Client: My target is the bacterial phosphocarrier protein HPr: MGRTKSSELEIVNPLGLHARAAAKLVGLANKYESEVWIGKDGQEVNGKSILGVLMLACGQGSRISLRVEGKDADKAHGALADLVGAGFGEI

My starting design is an 87-residue minibinder: GEESFIDEVFEMVDEMFFEALAELGFDDGGDGDTLDDDDRDALDDLLDAADEFADFLRRGGRDDPREVRRKAQEFKREARRVLARIA

The two are predicted to dock like this:
């Protein structure tokens, strides 16, 4: 049985989760075995899918949920939360 | 089914996108991805194509499988053009 780690995060960079930021998020998520789910406004998308993530259209100040499930969930969640909190390297 | 077709389209787009990112060296979420101008332009072109497809899907386009197929073919052509340029 894998672990589940969930939190709520805020998008802090001016351009938000635009295409390049989305690519960074998806690329990092795909390095881990755990499932990654990103939610906004009651909708969840696969955090390993570039189309899924782009469809969220999150701007600066958006609050998202990050839910990670799997045996490396703690590591994956930590890395992804750190990337989001760092504004995808754009701040 | 149509739901399976949409899943296959997402998988195809994701596979092509990751192939392109790997060719560009933008595959690990790294801290200092400093692409040269040509590679940055290629990445931007690919991201624009993905963003256009995502926008189409957000506007309800996923409810029309023929339109999804047509948009998927458009993305595929653009991605192949970008991949050929950087390969």
């Amino acid at each position: 049985m894998g672990r589940t780690k969930s939190s709520e995060l805020e998008i802090v960079n001016p351009l938000g989760l635009h295409a390049r930021a989305a690519a960074k998020l998806v690329g990092l998520a795909n390095k881990y075995e755990s499932e990654v789910w990103i939610g906004k406004d009651g909708q969840e998308v696969n955090g390993k899918s570039i189309l899924g993530v782009l469809m969220l259209a999150c701007g600066q100040g958006s609050r998202i949920s990050l839910r990670v499930e799997g045996k490396d969930a703690d590591k994956a969640h930590g890395a992804l939360a750190d990337l989001v909190g760092a504004g995808f390297g754009e701040i | 089914g149509e739901e399976s077709f949409i899943d296959e389209v997402f998988e195809m787009v994701d596979e092509m996108f990751f192939e392109a990112l790997a060719e560009l060296g933008f595959d690990d979420g790294g801290d200092g991805d400093t692409l040269d101008d040509d590679d940055r332009d290629a990445l931007d072109d690919l991201l624009d194509a993905a963003d256009e497809f995502a926008d189409f899907l957000r506007r309800g386009g996923r409810d029309d499988p023929r339109e999804v197929r047509r948009k998927a073919q458009e993305f595929k052509r653009e991605a192949r053009r970008v991949l050929a340029r950087i390969a």

What is the site like?

Consultant: It is mostly helical. Target residues A19, A23, V26, I50, L51, L54 and M55 offer nonpolar surface, alongside polar S49 and N30 and positively charged R20, K24 and K31. The binder meets it with its first two helices and the loop between them. All structures and effects here are computed predictions and may not reflect real binding.

Client: What happens to affinity when F17L is introduced?

Consultant: Predicted affinity holds steady. In helix 1, F17 lies against target A23 and I50. The smaller leucine keeps only I50, but binder F18 now reaches I50 too and D14 gains a hydrogen bond to the target's L51 backbone, perhaps compensating. The starting design remains the running best.

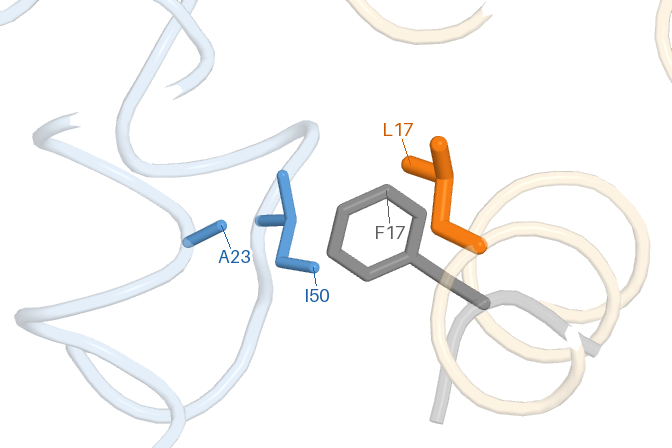
F17L near target A23 and I50, with the old side chain gray, the new one orange and target residues blue. In every panel, a dashed line is a polar contact in that particular model; only those that persist from model to model count as bonds in the text.

Client: Should I expect F53L with A54P to boost binding?

Consultant: No, expect a steep decline. These helix 2 positions originally touch target L51 and L54, respectively, and the edited binder has no reliable placement. Proline disrupts helices, making it a plausible cause, but the edits aren't tested separately. Neither is kept.

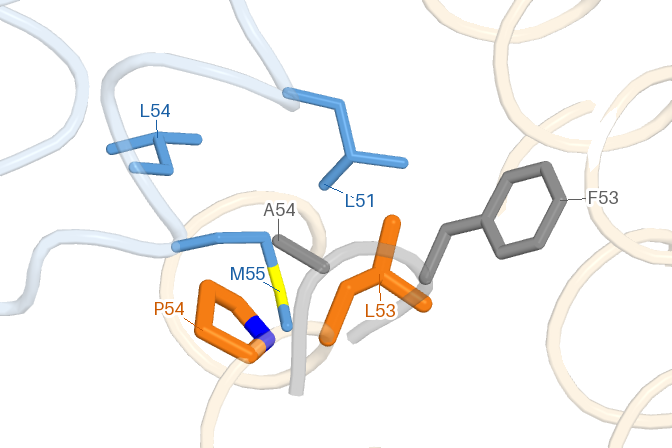
A54P and F53L with target L51, L54 and M55.

Client: What would you expect V13M to do to binding strength, if anything?

Consultant: Probably weaken it. Valine and methionine both contact target L51 from helix 1, so the contacts don't explain the drop. A longer, flexible chain may fit less neatly. V13 stays.

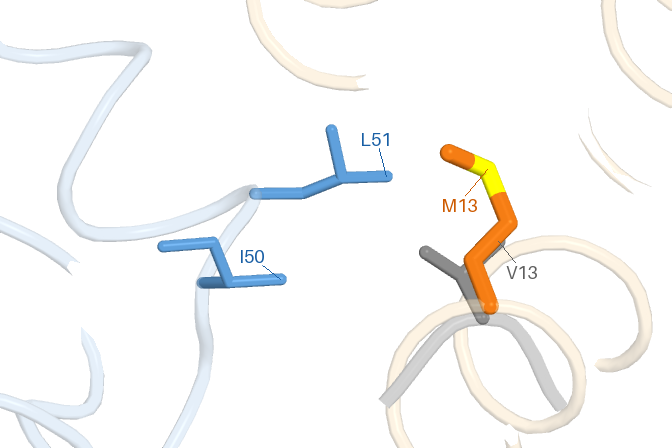
V13M beside target I50 and L51.

Client: Does L21I with A50E make a better binder?

Consultant: No, a much worse one in the prediction. L21 in helix 1 only grazes target A23, as A50 in helix 2 does target L51 and L54. After the edits, no convincing complex emerges. A charge beside those leucines could be costly, though isoleucine's branching may also matter. Both are dropped.

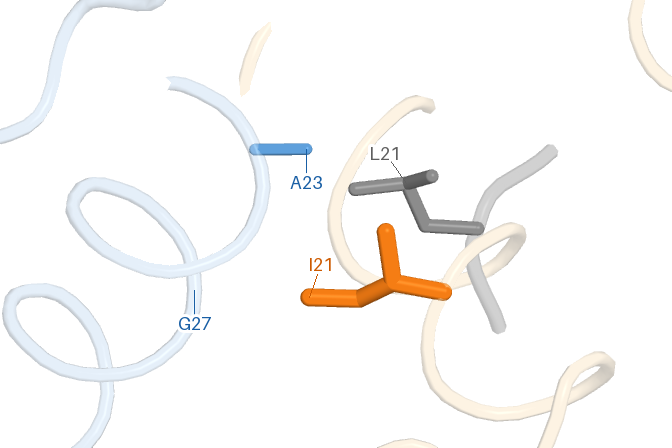
L21I near target A23 and G27.

Client: What happens to affinity with F26L and A50L?

Consultant: Predicted affinity rises. The loop gives up F26's packing against target A23 and K24, while binder L50 reaches target I50 where alanine only skimmed the surface. Filling that nonpolar space plausibly outweighs the loss, though neither edit is isolated. This becomes the running best.

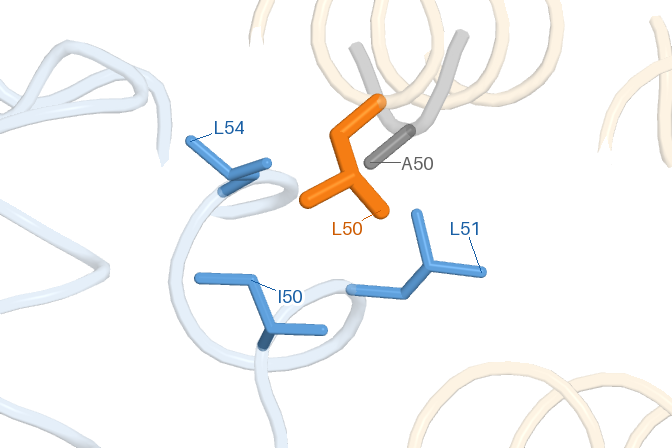
A50L with target I50, L51 and L54.

Client: Should I expect a boost from F10L with L43A?

Consultant: No, expect a decline. From helix 1, F10 covers target L51, G52 and M55, whereas leucine reaches only L51. In helix 2, L43A removes a faint touch on target R20. New contacts elsewhere, including binder L21 against target A23, apparently don't compensate. Either edit could be responsible, and neither is kept.

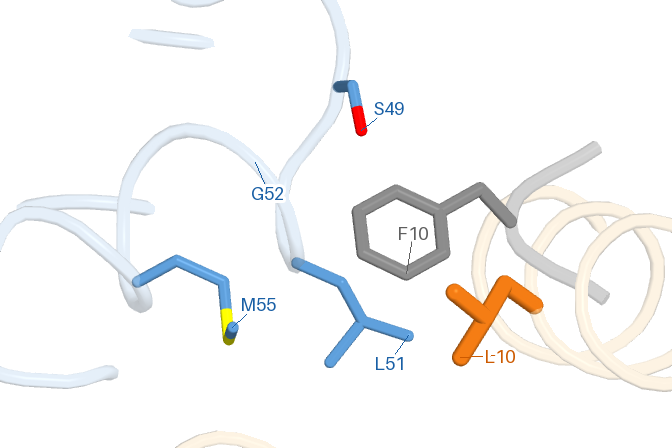
F10L with target S49, L51, G52 and M55.

Client: What would R58K do to binding strength?

Consultant: Probably nothing. R58 in helix 2 hydrogen-bonds to the target's L54 backbone and rests against M55 and A57. Lysine retains only M55, which binder F10 stops touching. That suggests arginine's extra contacts are dispensable, but with no gain, R58 stays.

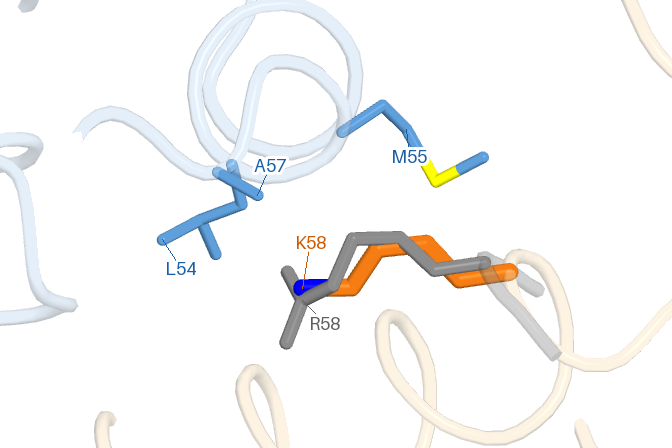
R58K beside target L54, M55 and A57.

Client: Does E15R with L83A improve the binder?

Consultant: No, it's predicted to be no different. Neither position, in helices 1 and 3 respectively, engages the target before or after. Binder D51 gains a hydrogen bond to the target's A19 backbone without evident benefit. The running best is unchanged.

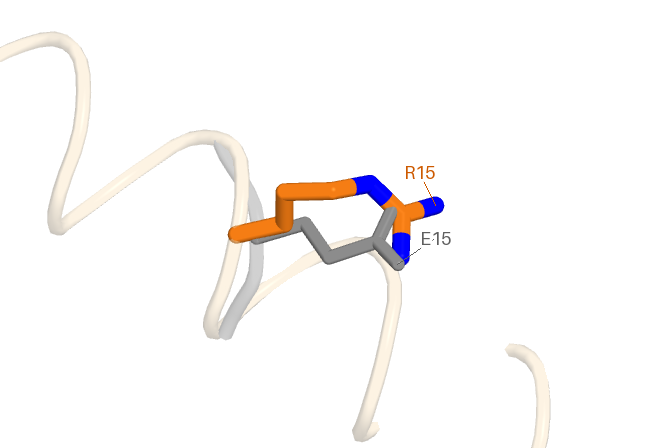
E15R, with no target residue close enough to draw.

Client: What happens to affinity with G30D?

Consultant: It holds steady in the prediction. This loop glycine brushes target K24, and aspartate forms no lasting contact despite its complementary charge. The binder's D28 backbone picks up a hydrogen bond to target K31, but the edit isn't carried forward.

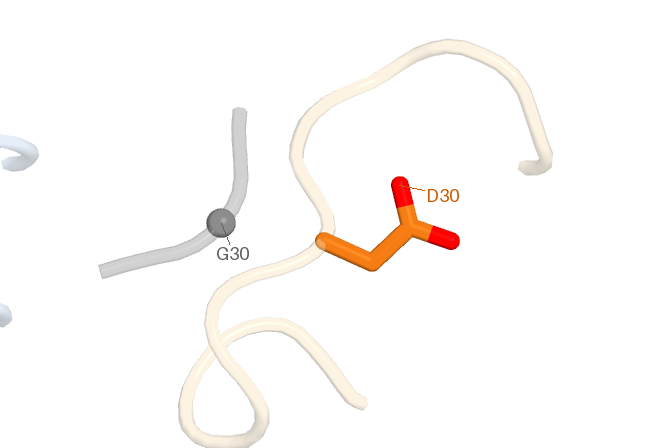
G30D, with no target residue near enough to show.

Client: Should I expect M16I with F17L to boost binding?

Consultant: Yes, a boost is likely. Position 16 in helix 1 stays clear of the target, L17 preserves phenylalanine's contacts with target A23 and I50, and binder D51 gains the hydrogen bond to the target's A19 backbone. F17L alone made no difference earlier, so M16I may help the helix settle, but the surrounding design has changed too. Both join the running best.

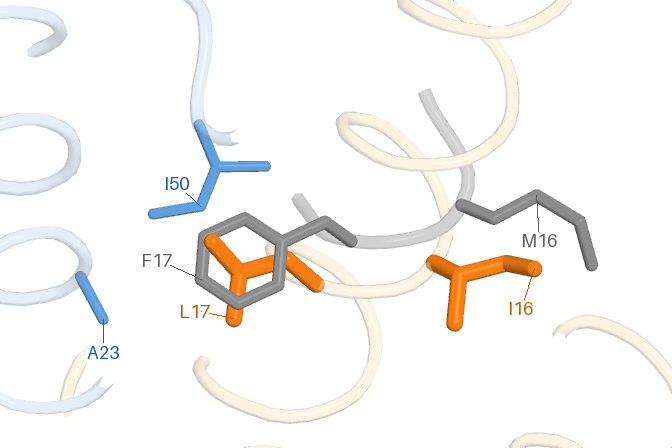
F17L and M16I with target A23 and I50.

Client: What would you expect from L57I?

Consultant: Probably weaker binding. L57 in helix 2 spans target L51 and M55, while isoleucine holds only M55. Despite some gains elsewhere, binder F10, L17 and L50 lose target G52, A23 and I50, respectively. Branching nearer the backbone may shift the fit. L57 stays.

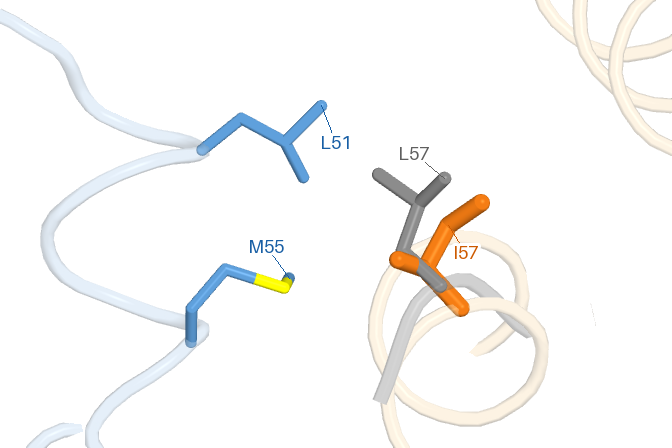
L57I against target L51 and M55.

Client: Does L57Q make a better binder?

Consultant: No, the prediction is far worse. Leucine's packing on target L51 and M55 gives way to a complex with no dependable arrangement. A polar amide probably suits that greasy patch poorly. With the isoleucine result, this suggests both shape and nonpolar character matter, so leucine is retained.

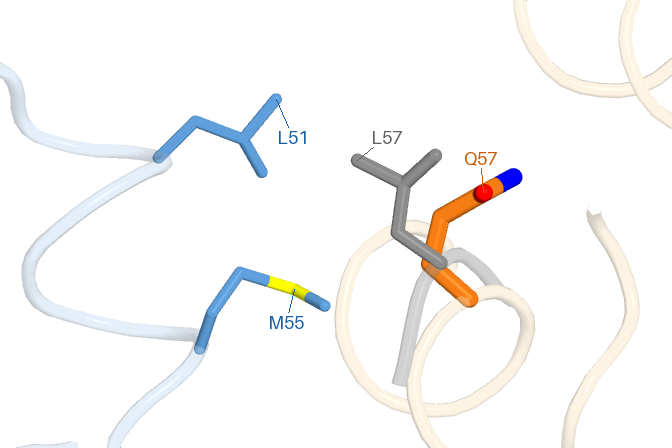
L57Q with target L51 and M55.

Client: What happens to affinity with A54I?

Consultant: Predicted affinity falls sharply. In helix 2, alanine touches target L54 and isoleucine adds L51, but binder F10, L17 and L50 lose the same contacts as with L57I. The extra bulk may wedge the surfaces apart, so an added contact needn't mean a better fit. A54 stays.

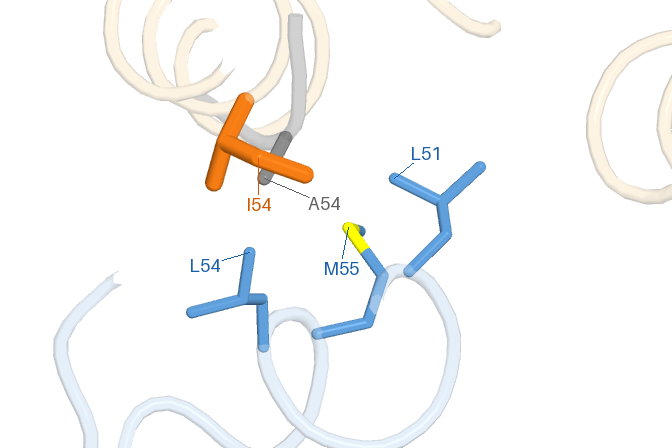
A54I among target L51, L54 and M55.

Client: Should I expect a boost from L43I with D51L?

Consultant: No, expect a large decline. Position 43 grazes target R20 either way. Further along helix 2, D51 lies against target A19 and hydrogen-bonds to its backbone, whereas leucine cannot make that bond and merely skims target L54. Binder F10 and L17 also lose target G52 and A23. Losing the polar anchor is the likelier cause, though it isn't isolated. Neither edit is kept.

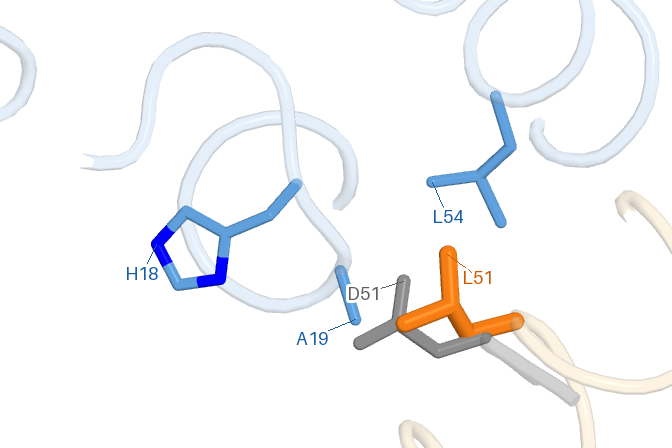
D51L near target H18, A19 and L54.

Client: What would F10Y with G32E do to binding strength?

Consultant: Probably strengthen it. Tyrosine keeps phenylalanine's contact with target L51, though not G52. In the loop, glycine has no stable contact, while E32 forms a salt bridge with target R20. That charge pairing is an appealing explanation, but the edits come together. The pair enters the running best.

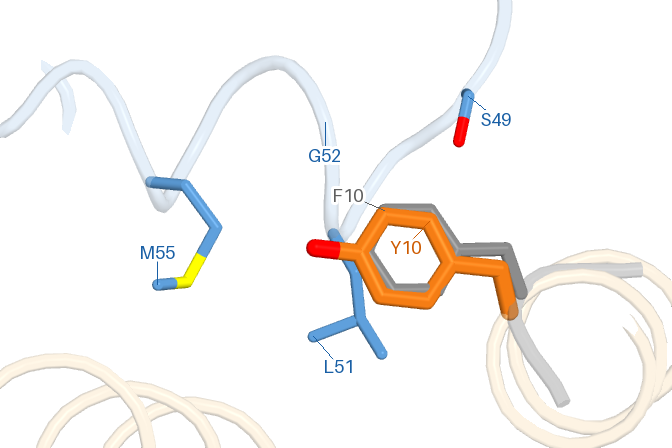
F10Y with target S49, L51, G52 and M55.

Client: Does G30Y make a better binder?

Consultant: Yes, it is predicted to. Where the loop glycine has no persistent contact, tyrosine lies against target K24, and binder D28 gains a salt bridge with target K31. A ring can cover lysine's long hydrocarbon stem, which may explain why tyrosine helps where aspartate doesn't. This is the new running best.

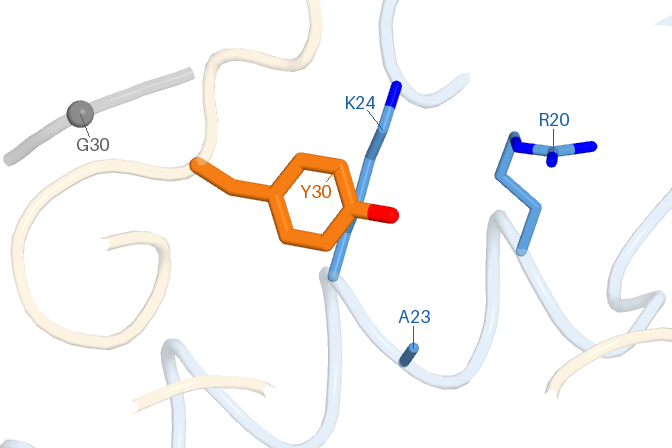
G30Y with target R20, A23 and K24, with the old binder laid onto the new pose.

Client: What happens to affinity with Y10K?

Consultant: Predicted affinity holds steady. In the running best, Y10 touches target L51 and G52, and lysine keeps L51, presumably through its hydrocarbon stem. A ring therefore seems optional here. Y10 stays.

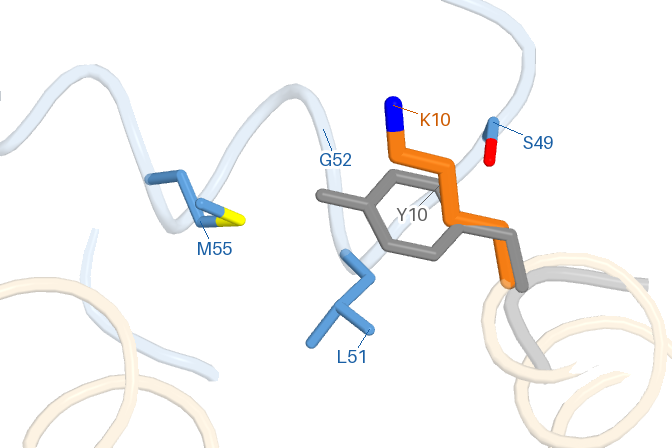
Y10K beside target S49, L51, G52 and M55.

Client: Which design is best overall?

Consultant: The one carrying F10Y, M16I, F17L, F26L, G30Y, G32E and A50L. It is predicted to bind far better than the start, with a confidently modelled interface: GEESFIDEVYEMVDEILFEALAELGLDDGYDEDTLDDDDRDALDDLLDALDEFADFLRRGGRDDPREVRRKAQEFKREARRVLARIA

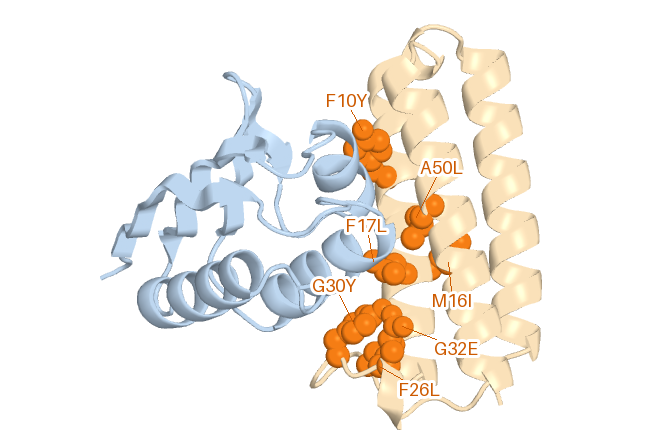
The whole final complex, with the target pale blue, the binder pale orange and side chains that differ from the start as orange spheres.

Client: What does this target want from a binder?

Consultant: The predictions favor closely fitted nonpolar side chains over target I50, L51, L54 and M55. On the binder, that means valine at 13, leucine or phenylalanine at 17, leucine at 50 and 57, and a small alanine at 54, with F53 and L47 extending the coverage to target L51 and A19, respectively. Positions 10 and 58 are more forgiving, each accepting lysine.

Around that core, the favored design hydrogen-bonds through D14 to target S49 and the I50 backbone, and through D51 to the target's A19 backbone. Its acids meet the target's positive charges, D28 with K31 and both E32 and D44 with R20, while Y30 covers target K24. Several of these contacts are never tested alone.

The predictions argue against methionine at binder position 13, added bulk at 54, and isoleucine or glutamine at 57. Less certainly, because the evidence comes from paired edits, they also disfavor proline in helix 2, a charge at 50 and replacing D51 with a nonpolar side chain.